# Shaping a minibinder for a Hexamita inflata Myb-like protein

The target is a Myb-like DNA-binding domain-containing protein from Hexamita inflata, and the sequence used here may be just one domain of it.

Target sequence: MKTPWSQDEKQQLLQLVKENSVNNRIEWNRISAQIKTRTAIQCKLQFRNVLRTEQNEKVNFEWSDEQIRQLMVCVYFYGQKWKYIKSKYFPFLDTEQLRLKHYQMKVKGQMYEDIVNKWETQQILSQNEQQMLKHVYSDIGLFKMRINSAEQNIGENTDFCNEKVKQNMEKLQYICEKIKQCLDSQ

The site is mostly helical and lies largely toward the target's C-terminus, where hydrophobic side chains mix with charged ones. The binder has 63 residues and two helices.

Starting binder: SPESPEEMRRRKARELKALDKELQDAVKENFQNLKKQGIATDEIEEAYSRLKSKIGDMIDALQ

Co-folded model of the target and the binder:
Amino acid sequence: MKTPWSQDEKQQLLQLVKENSVNNRIEWNRISAQIKTRTAIQCKLQFRNVLRTEQNEKVNFEWSDEQIRQLMVCVYFYGQKWKYIKSKYFPFLDTEQLRLKHYQMKVKGQMYEDIVNKWETQQILSQNEQQMLKHVYSDIGLFKMRINSAEQNIGENTDFCNEKVKQNMEKLQYICEKIKQCLDSQ
Amino acid sequence: SPESPEEMRRRKARELKALDKELQDAVKENFQNLKKQGIATDEIEEAYSRLKSKIGDMIDALQ
């Protein structure tokens, strides 16, 4: 019962806390039932330890662009209702962290409209173009599969020709991966 | 200075065009070699033809 929490158990606990917070209350019995290896009391105590660690790292919390966008959109639509924004969108951050980040963005002149316009502009593919991209990926997969099948049929009787063909097959695979990398930047 | 979405689309179109040409050249050599070895290339050629058409459509859309 007092075994150390594994990293997997700690991450599962954090995810389950996000999913099982109802009316600003954490449903420890539901979390315990899903973890199955820990009691509700053990889950609560471990989460308290996680909160202590997060308090020591408040200044070092690293905001992603998506999290910043979500915060600024929330403030635009709801106002500075930090407890509400925390409970709905950022349950593992303090209201002070939300307020300070919003102030930081305000000082930088990055208000909601600037951030939303930036995100809309960085959405470079239309819905039709996103569908085209899926078709390109599917056809890359098919082409690579046919290359692999042909490689299995290479005869072993002409060693020099086989090595050249294998090198050329590897080049085809490499170019396909470069095409995927070119298209993956979304 | 940050790249605009329009500049990024043109850059991707240029990169994809170059890769499309590299792929075409490598495919031509590869299919000739496979045929010399007596390996059927019909299914690979069909898959390449479909892929090339979709890459071309994507290049046109990005420009």
């Amino acid at each position: 019962m007092k075994t150390p929490w594994s990293q997997d158990e700690k991450q599962q606990l954090l995810q389950l806390v996000k999913e099982n917070s109802v009316n600003n209350r954490i449903e420890w019995n539901r979390i315990s039932a899903q973890i199955k290896t820990r009691t509700a009391i053990q889950c609560k105590l471990q989460f308290r330890n996680v909160l202590r660690t997060e308090q020591n790292e408040k200044v070092n919390f690293e905001w992603s662009d998506e999290q910043i966008r979500q915060l600024m959109v929330c403030v635009y639509f709801y106002g500075q209702k930090w407890k509400y924004i925390k409970s709905k969108y950022f349950p593992f951050l303090d209201t002070e962290q939300l307020r300070l980040k919003h102030y930081q963005m305000k000082v930088k002149g990055q208000m909601y409209e600037d951030i939303v316009n930036k995100w809309e502009t960085q959405q470079i593919l239309s819905q039709n173009e996103q569908q085209m991209l899926k078709h390109v990926y599917s056809d890359i997969g098919l082409f690579k599969m046919r290359i692999n099948s042909a490689e299995q049929n290479i005869g072993e009787n002409t060693d020099f020709c086989n090595e050249k063909v294998k090198q050329n097959m590897e080049k085809l695979q490499y170019i396909c991966e470069k095409i995927k990398q070119c298209l993956d930047s979304q | 200075s940050p790249e605009s979405p329009e500049e990024m689309r043109r850059r991707k179109a240029r990169e994809l065009k170059a890769l499309d040409k590299e792929l075409q050249d490598a495919v031509k050599e590869n299919f000739q070699n496979l045929k010399k070895q007596g390996i059927a290339t019909d299914e690979i050629e069909e898959a390449y033809s479909r892929l090339k058409s979709k890459i071309g459509d994507m290049i046109d859309a990005l420009q």

Every structure and binding outcome here is computed, and none is measured. Each mutant is built on and compared with the baseline, the best design so far. Residues numbered up to 63 are the binder's, and all higher numbers are the target's.

## Contacts along both helices

Gln37Ala + Glu43Asp + Met58Ile is predicted to leave the binder about as potent as the baseline. Ala37 gives up only glancing contacts. Asp43 still rests against the target's Arg146, but the shorter acid loses the salt bridge. On helix 2, Ile58 keeps Met132 and trades Leu125 for Glu129 and Leu133. These changes may each be minor or may offset one another, and the starting design remains the baseline.

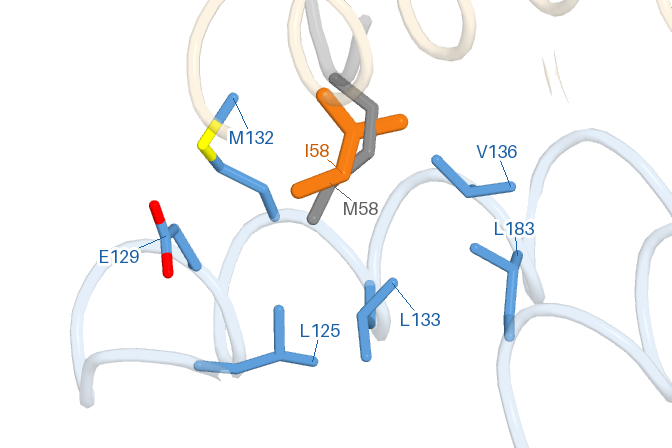
Met58Ile near target Leu125, Glu129, Met132 and Leu133, with the old side chain gray, the new one orange and target residues blue. Here and below, any dashes link polar atoms that lie close in one sampled model; the text goes by what most predictions agree on, which may be fewer bonds.

Predicted affinity after Lys12Arg + Asn30Ile + Met58Ile stands far below the baseline's. Arg12, on helix 1, keeps lysine's hydrogen bonds to Cys182 and Ser185 and reaches Gln186. Ile30 leaves Leu172 for Ile147 and Asn168, while Ile58 lies against Met132, Val136 and Leu183. Elsewhere, Leu51 loses Phe143 and Leu34 shifts from Met169 to Ala150. The contacts don't clearly explain so large a drop, though the previous mutant makes Ile58 a less likely sole cause.

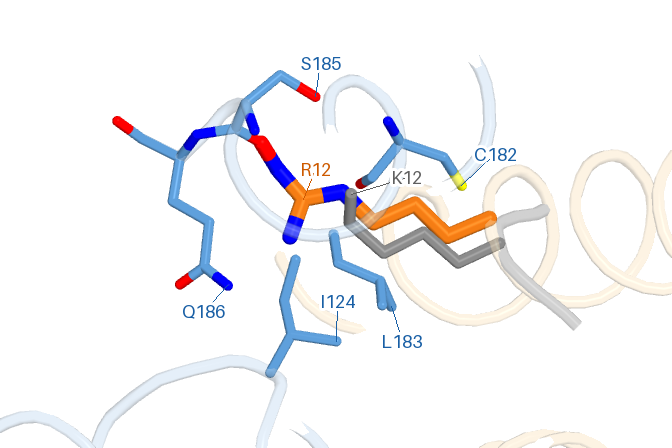
Lys12Arg beside target Cys182, Ser185 and Gln186.

Leu19Phe + Glu29Lys + Asn33Ile yields a binder expected to grip far less firmly, and no reliable bound arrangement emerges. In the baseline, Leu19 nestles against Lys178 and Ile179, Glu29 hydrogen-bonds to Asn168, and Asn33 skims Val165 and Asn168. A phenyl ring may be too bulky at 19, but with all of these helix 1 positions changing together, that is only a guess.

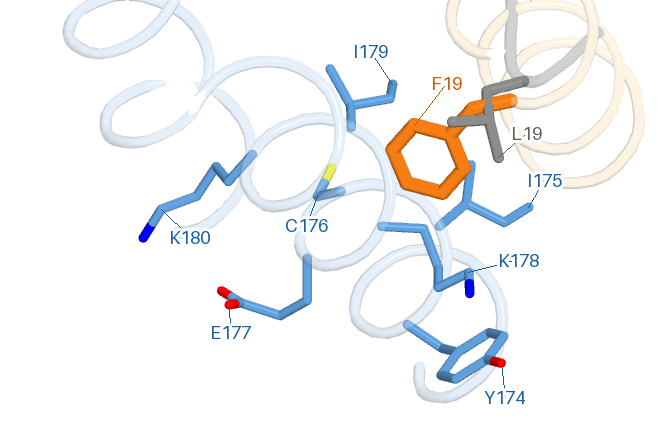
Leu19Phe laid onto the earlier design's pose, near target Ile175, Lys178 and Ile179.

## Helix 2 and its target partners

The Glu15His + Met58His + Ala61Ile mutant shows sharply reduced predicted binding. Its position on the target is too uncertain to read new contacts. Glu15 only grazes Cys182 in the baseline, whereas Met58 lies on Leu125 and Met132, and Ala61 sits against Glu129 and Met132. Polar histidine may suit that greasy patch poorly, or branched isoleucine may crowd position 61.

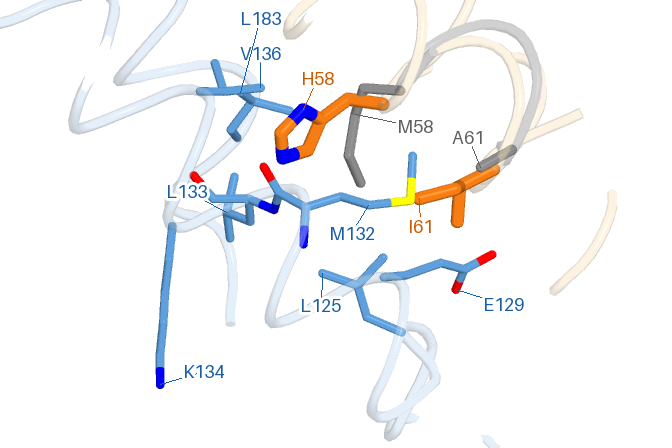
Met58His + Ala61Ile laid onto the earlier design's pose, near target Leu125, Glu129 and Met132.

With Ile44Val, modelled affinity falls steeply, and the binder again finds no convincing placement. Ile44, early in helix 2, fits against Phe143, Arg146 and Ala150. Valine is similarly branched and hydrophobic but one carbon shorter. Since this is the only replacement, the result suggests that the position needs isoleucine's full reach.

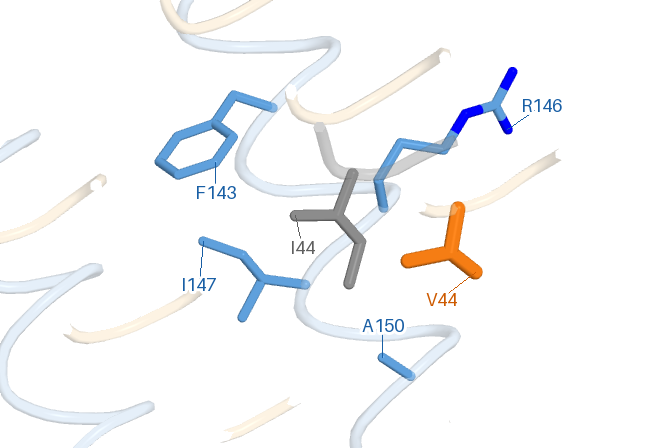
Ile44Val laid onto the earlier design's pose, facing target Phe143, Arg146, Ile147 and Ala150.

Ala61Ser is predicted to make the binder more potent. Serine keeps alanine's contacts with Glu129 and Met132 and adds a hydrogen bond to Glu129. Nearby, Met58 moves from Leu125 to Leu133. A hydroxyl offers the target's acid a partner with very little added bulk, which plausibly explains the gain. This mutant becomes the baseline.

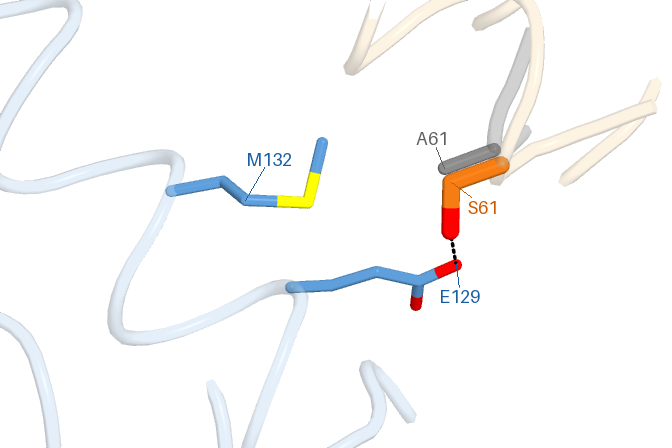
Ala61Ser beside target Glu129 and Met132.

Computed affinity after Asp60Asn stands about level with the new baseline's. Although it adjoins Ser61, neither the acid nor the amide makes lasting contact with the target. Removing the charge here seems to matter little, and Asp60 stays.

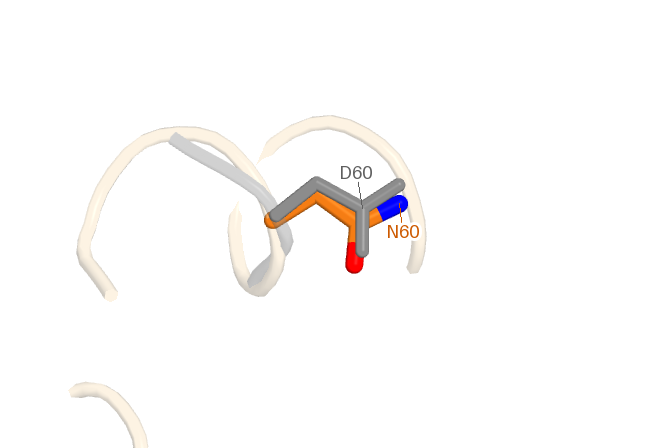
Asp60Asn, with no target residue close enough to draw.

Gln37Tyr + Arg50Asn + Leu51Val gives a binder predicted to hold the target much more weakly. Tyr37 settles against Val165, where glutamine only skirts Phe160 and Asn162. Asn50 loses arginine's salt bridge to Asp139 and scarcely reaches it. Val51 retains leucine's partners, Asp139, Ile140 and Phe143, but may fill the space less well, and Ala47 loses Leu142. No single replacement can be assigned the loss.

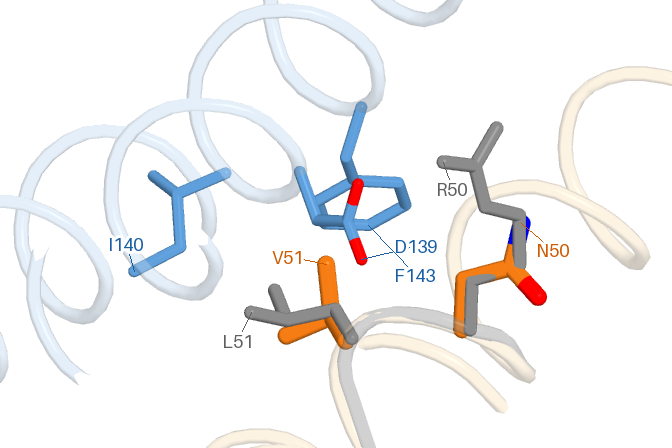
Leu51Val + Arg50Asn near target Asp139, Ile140 and Phe143, with the old binder laid onto the new pose.

## Helix 1 and the N-terminal loop

The Ser4Thr + Met8Ile + Asn30Phe mutant shows improved binding in the prediction. Thr4, in the N-terminal loop, meets Tyr78 where serine has no regular partner. Ile8 lies against Ile124, while Met8 in the baseline touches Gln186. Phe30 keeps asparagine's contact with Leu172 and spreads across Ile147, Val165, Asn168 and Met169. Asn33 also gains a hydrogen bond to Asn168, though Leu34 loses Met169.

A broad ring on this largely hydrophobic patch is an appealing explanation. The earlier Ile30 covers less of it, so shape may matter as well as greasiness. Neither is tested alone, however, and the credit belongs to the whole set, which is carried into the baseline.

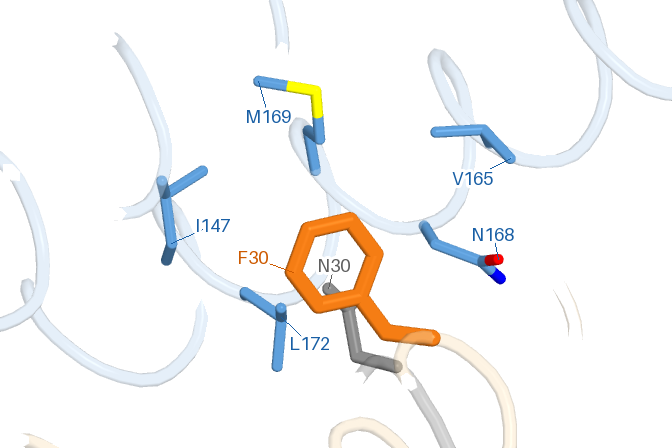
Asn30Phe among target Ile147, Val165, Asn168, Met169 and Leu172.

With Glu29Pro, predicted affinity stays roughly put. In this baseline, Glu29 only brushes Lys164 and Asn168, and proline likewise brushes Asn168. Proline usually strains a helix, so the tolerance is surprising, and the contacts say little about that cost. Glu29 is retained.

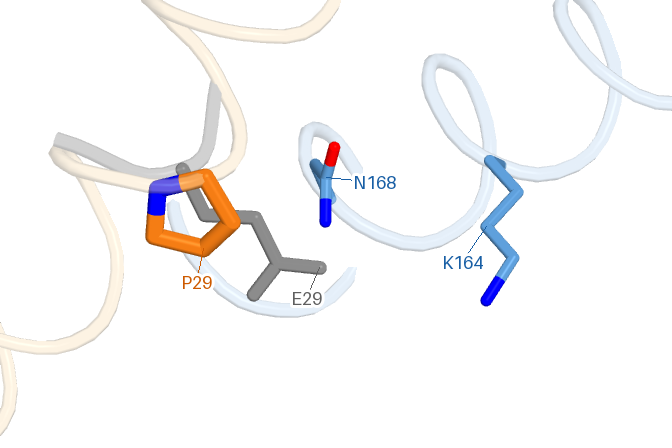
Glu29Pro near target Lys164 and Asn168.

Lys12Leu + Leu34Lys + Ile55Lys is expected to render the binder far less potent, and it yields no trustworthy complex. Leucine cannot make Lys12's hydrogen bonds to the backbone of Cys182 and Ser185. The lysines bring charge to hydrophobic spots, where Leu34 rests on Val165 and Ile55, on helix 2, lightly touches Val136 and Ile179. Any of these mismatches could contribute.

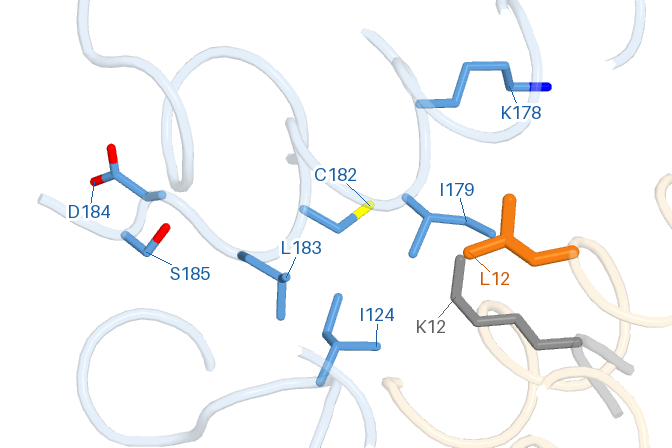
Lys12Leu near target Cys182, Leu183 and Ser185.

Modelled affinity after Glu29Arg is about even with the baseline's. Arginine makes only passing contact with Asn168, much as glutamate does. With both proline and a reversed charge tolerated, position 29 looks peripheral, which makes Lys29 a less likely culprit in the earlier Leu19Phe mutant. The baseline is unchanged.

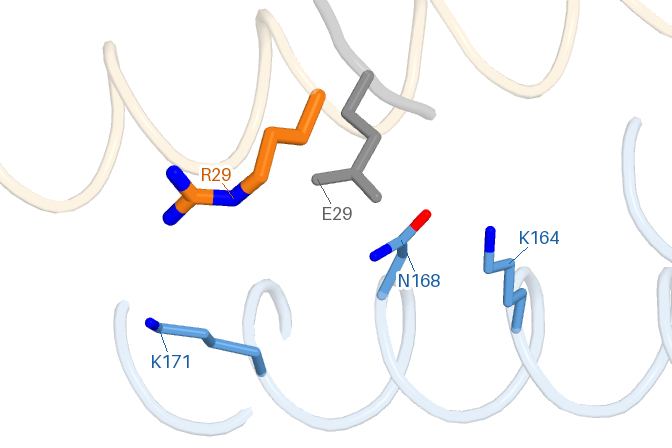
Glu29Arg near target Lys164, Asn168 and Lys171.

## The rim of the interface

Arg50Ser yields a binder predicted to grip about as firmly as the baseline. Serine swaps the salt bridge to Asp139 for a hydrogen bond. The backbone of Leu51 also hydrogen-bonds to that acid, and Lys54 gains contact with it. The bridge therefore seems replaceable, and its loss alone is an unconvincing explanation for the earlier mutant containing Asn50. Arg50 stays.

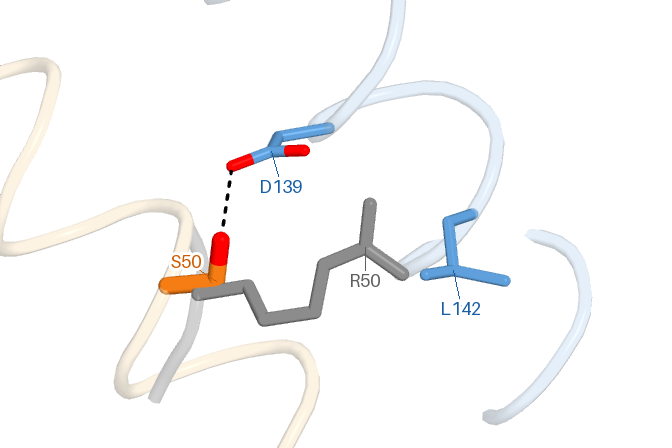
Arg50Ser beside target Asp139 and Leu142.

The Gln37Leu mutant shows essentially unchanged computed binding. Late in helix 1, leucine leans on Cys161, whereas glutamine just skims Cys161 and Asn162. A little extra hydrophobic contact at this edge apparently buys nothing, in keeping with the earlier tolerance of the mutant containing Ala37. It is not carried forward.

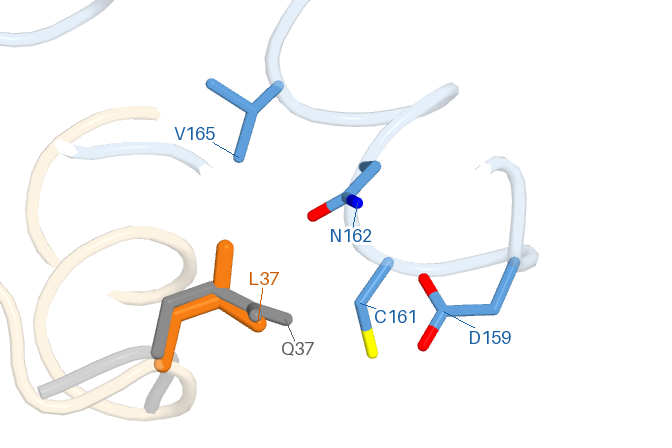
Gln37Leu near target Cys161, Asn162 and Val165.

With Lys35Arg, affinity is expected to hold steady. Both side chains are positive, and neither has a consistent target partner. The salt bridge from Glu43 to Arg146 disappears with no evident cost, echoing the mutant containing Asp43. Lys35 remains.

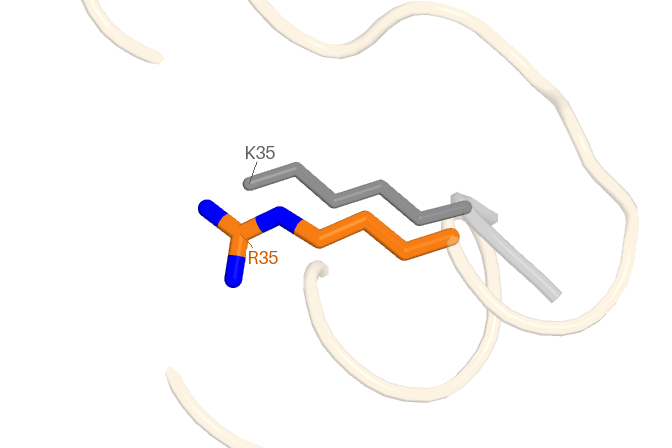
Lys35Arg, with no target residue near enough to be shown.

Pro2Tyr is predicted to leave potency about the same. Proline sits against Tyr76, while tyrosine finds no stable contact. Thr4 also loses Tyr78, and Glu43 loses its salt bridge. These loop contacts appear to contribute little, which weakens the case for Thr4 as the source of the earlier gain. Pro2 is kept.

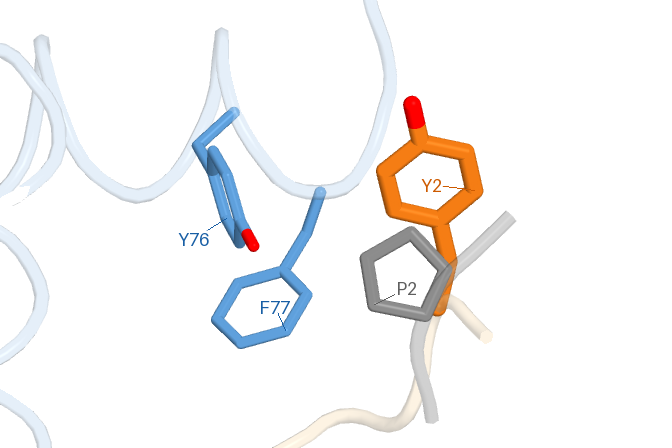
Pro2Tyr near target Tyr76 and Phe77.

## The whole interface

The best design overall carries Ser4Thr + Met8Ile + Asn30Phe + Ala61Ser. Its predicted binding is far better than the starting design's, and its interface is modelled with confidence.

Final binder: SPETPEEIRRRKARELKALDKELQDAVKEFFQNLKKQGIATDEIEEAYSRLKSKIGDMIDSLQ

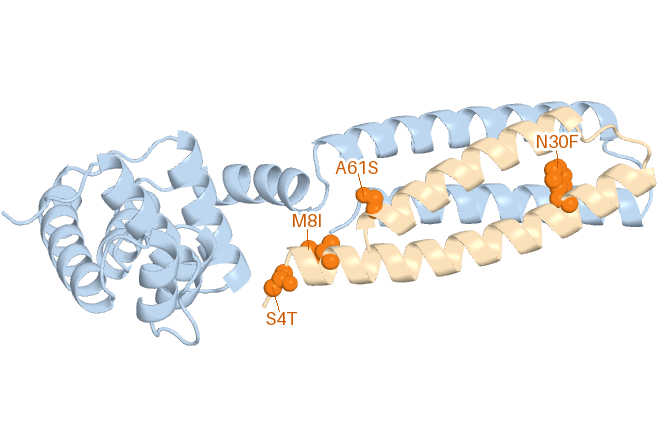
The final complex, with the target pale blue, the binder pale orange and side chains that differ from the start as orange spheres.

The predictions favor well-fitted hydrophobic side chains along both helices. The clearest case is Ile44 against the target's Phe143 and Arg146, with Leu51 and Met58 continuing that face of helix 2. On helix 1, the favored design places Ile8 on Ile124, Leu19 on Lys178 and Ile179, Phe30 across the patch around Met169 and Leu172, and Leu34 on Val165. The evidence for these residues, apart from Ile44, comes from contacts and combined replacements.

Polar groups are favored where they meet a specific partner. A small hydrogen-bond donor suits position 61 beside Glu129, and Lys12 reaches the backbone of Cys182 and Ser185. At position 50, either arginine or serine can engage Asp139. Positions 2, 29, 35, 37 and 60 accept the single replacements tried, with no predicted gain.

Above all, the predictions argue against shortening Ile44 to valine. More tentatively, they discourage shrinking Leu51, adding bulk at 19 or 61, removing the donor at 12, and putting histidine at 58 or lysine at 34 or 55.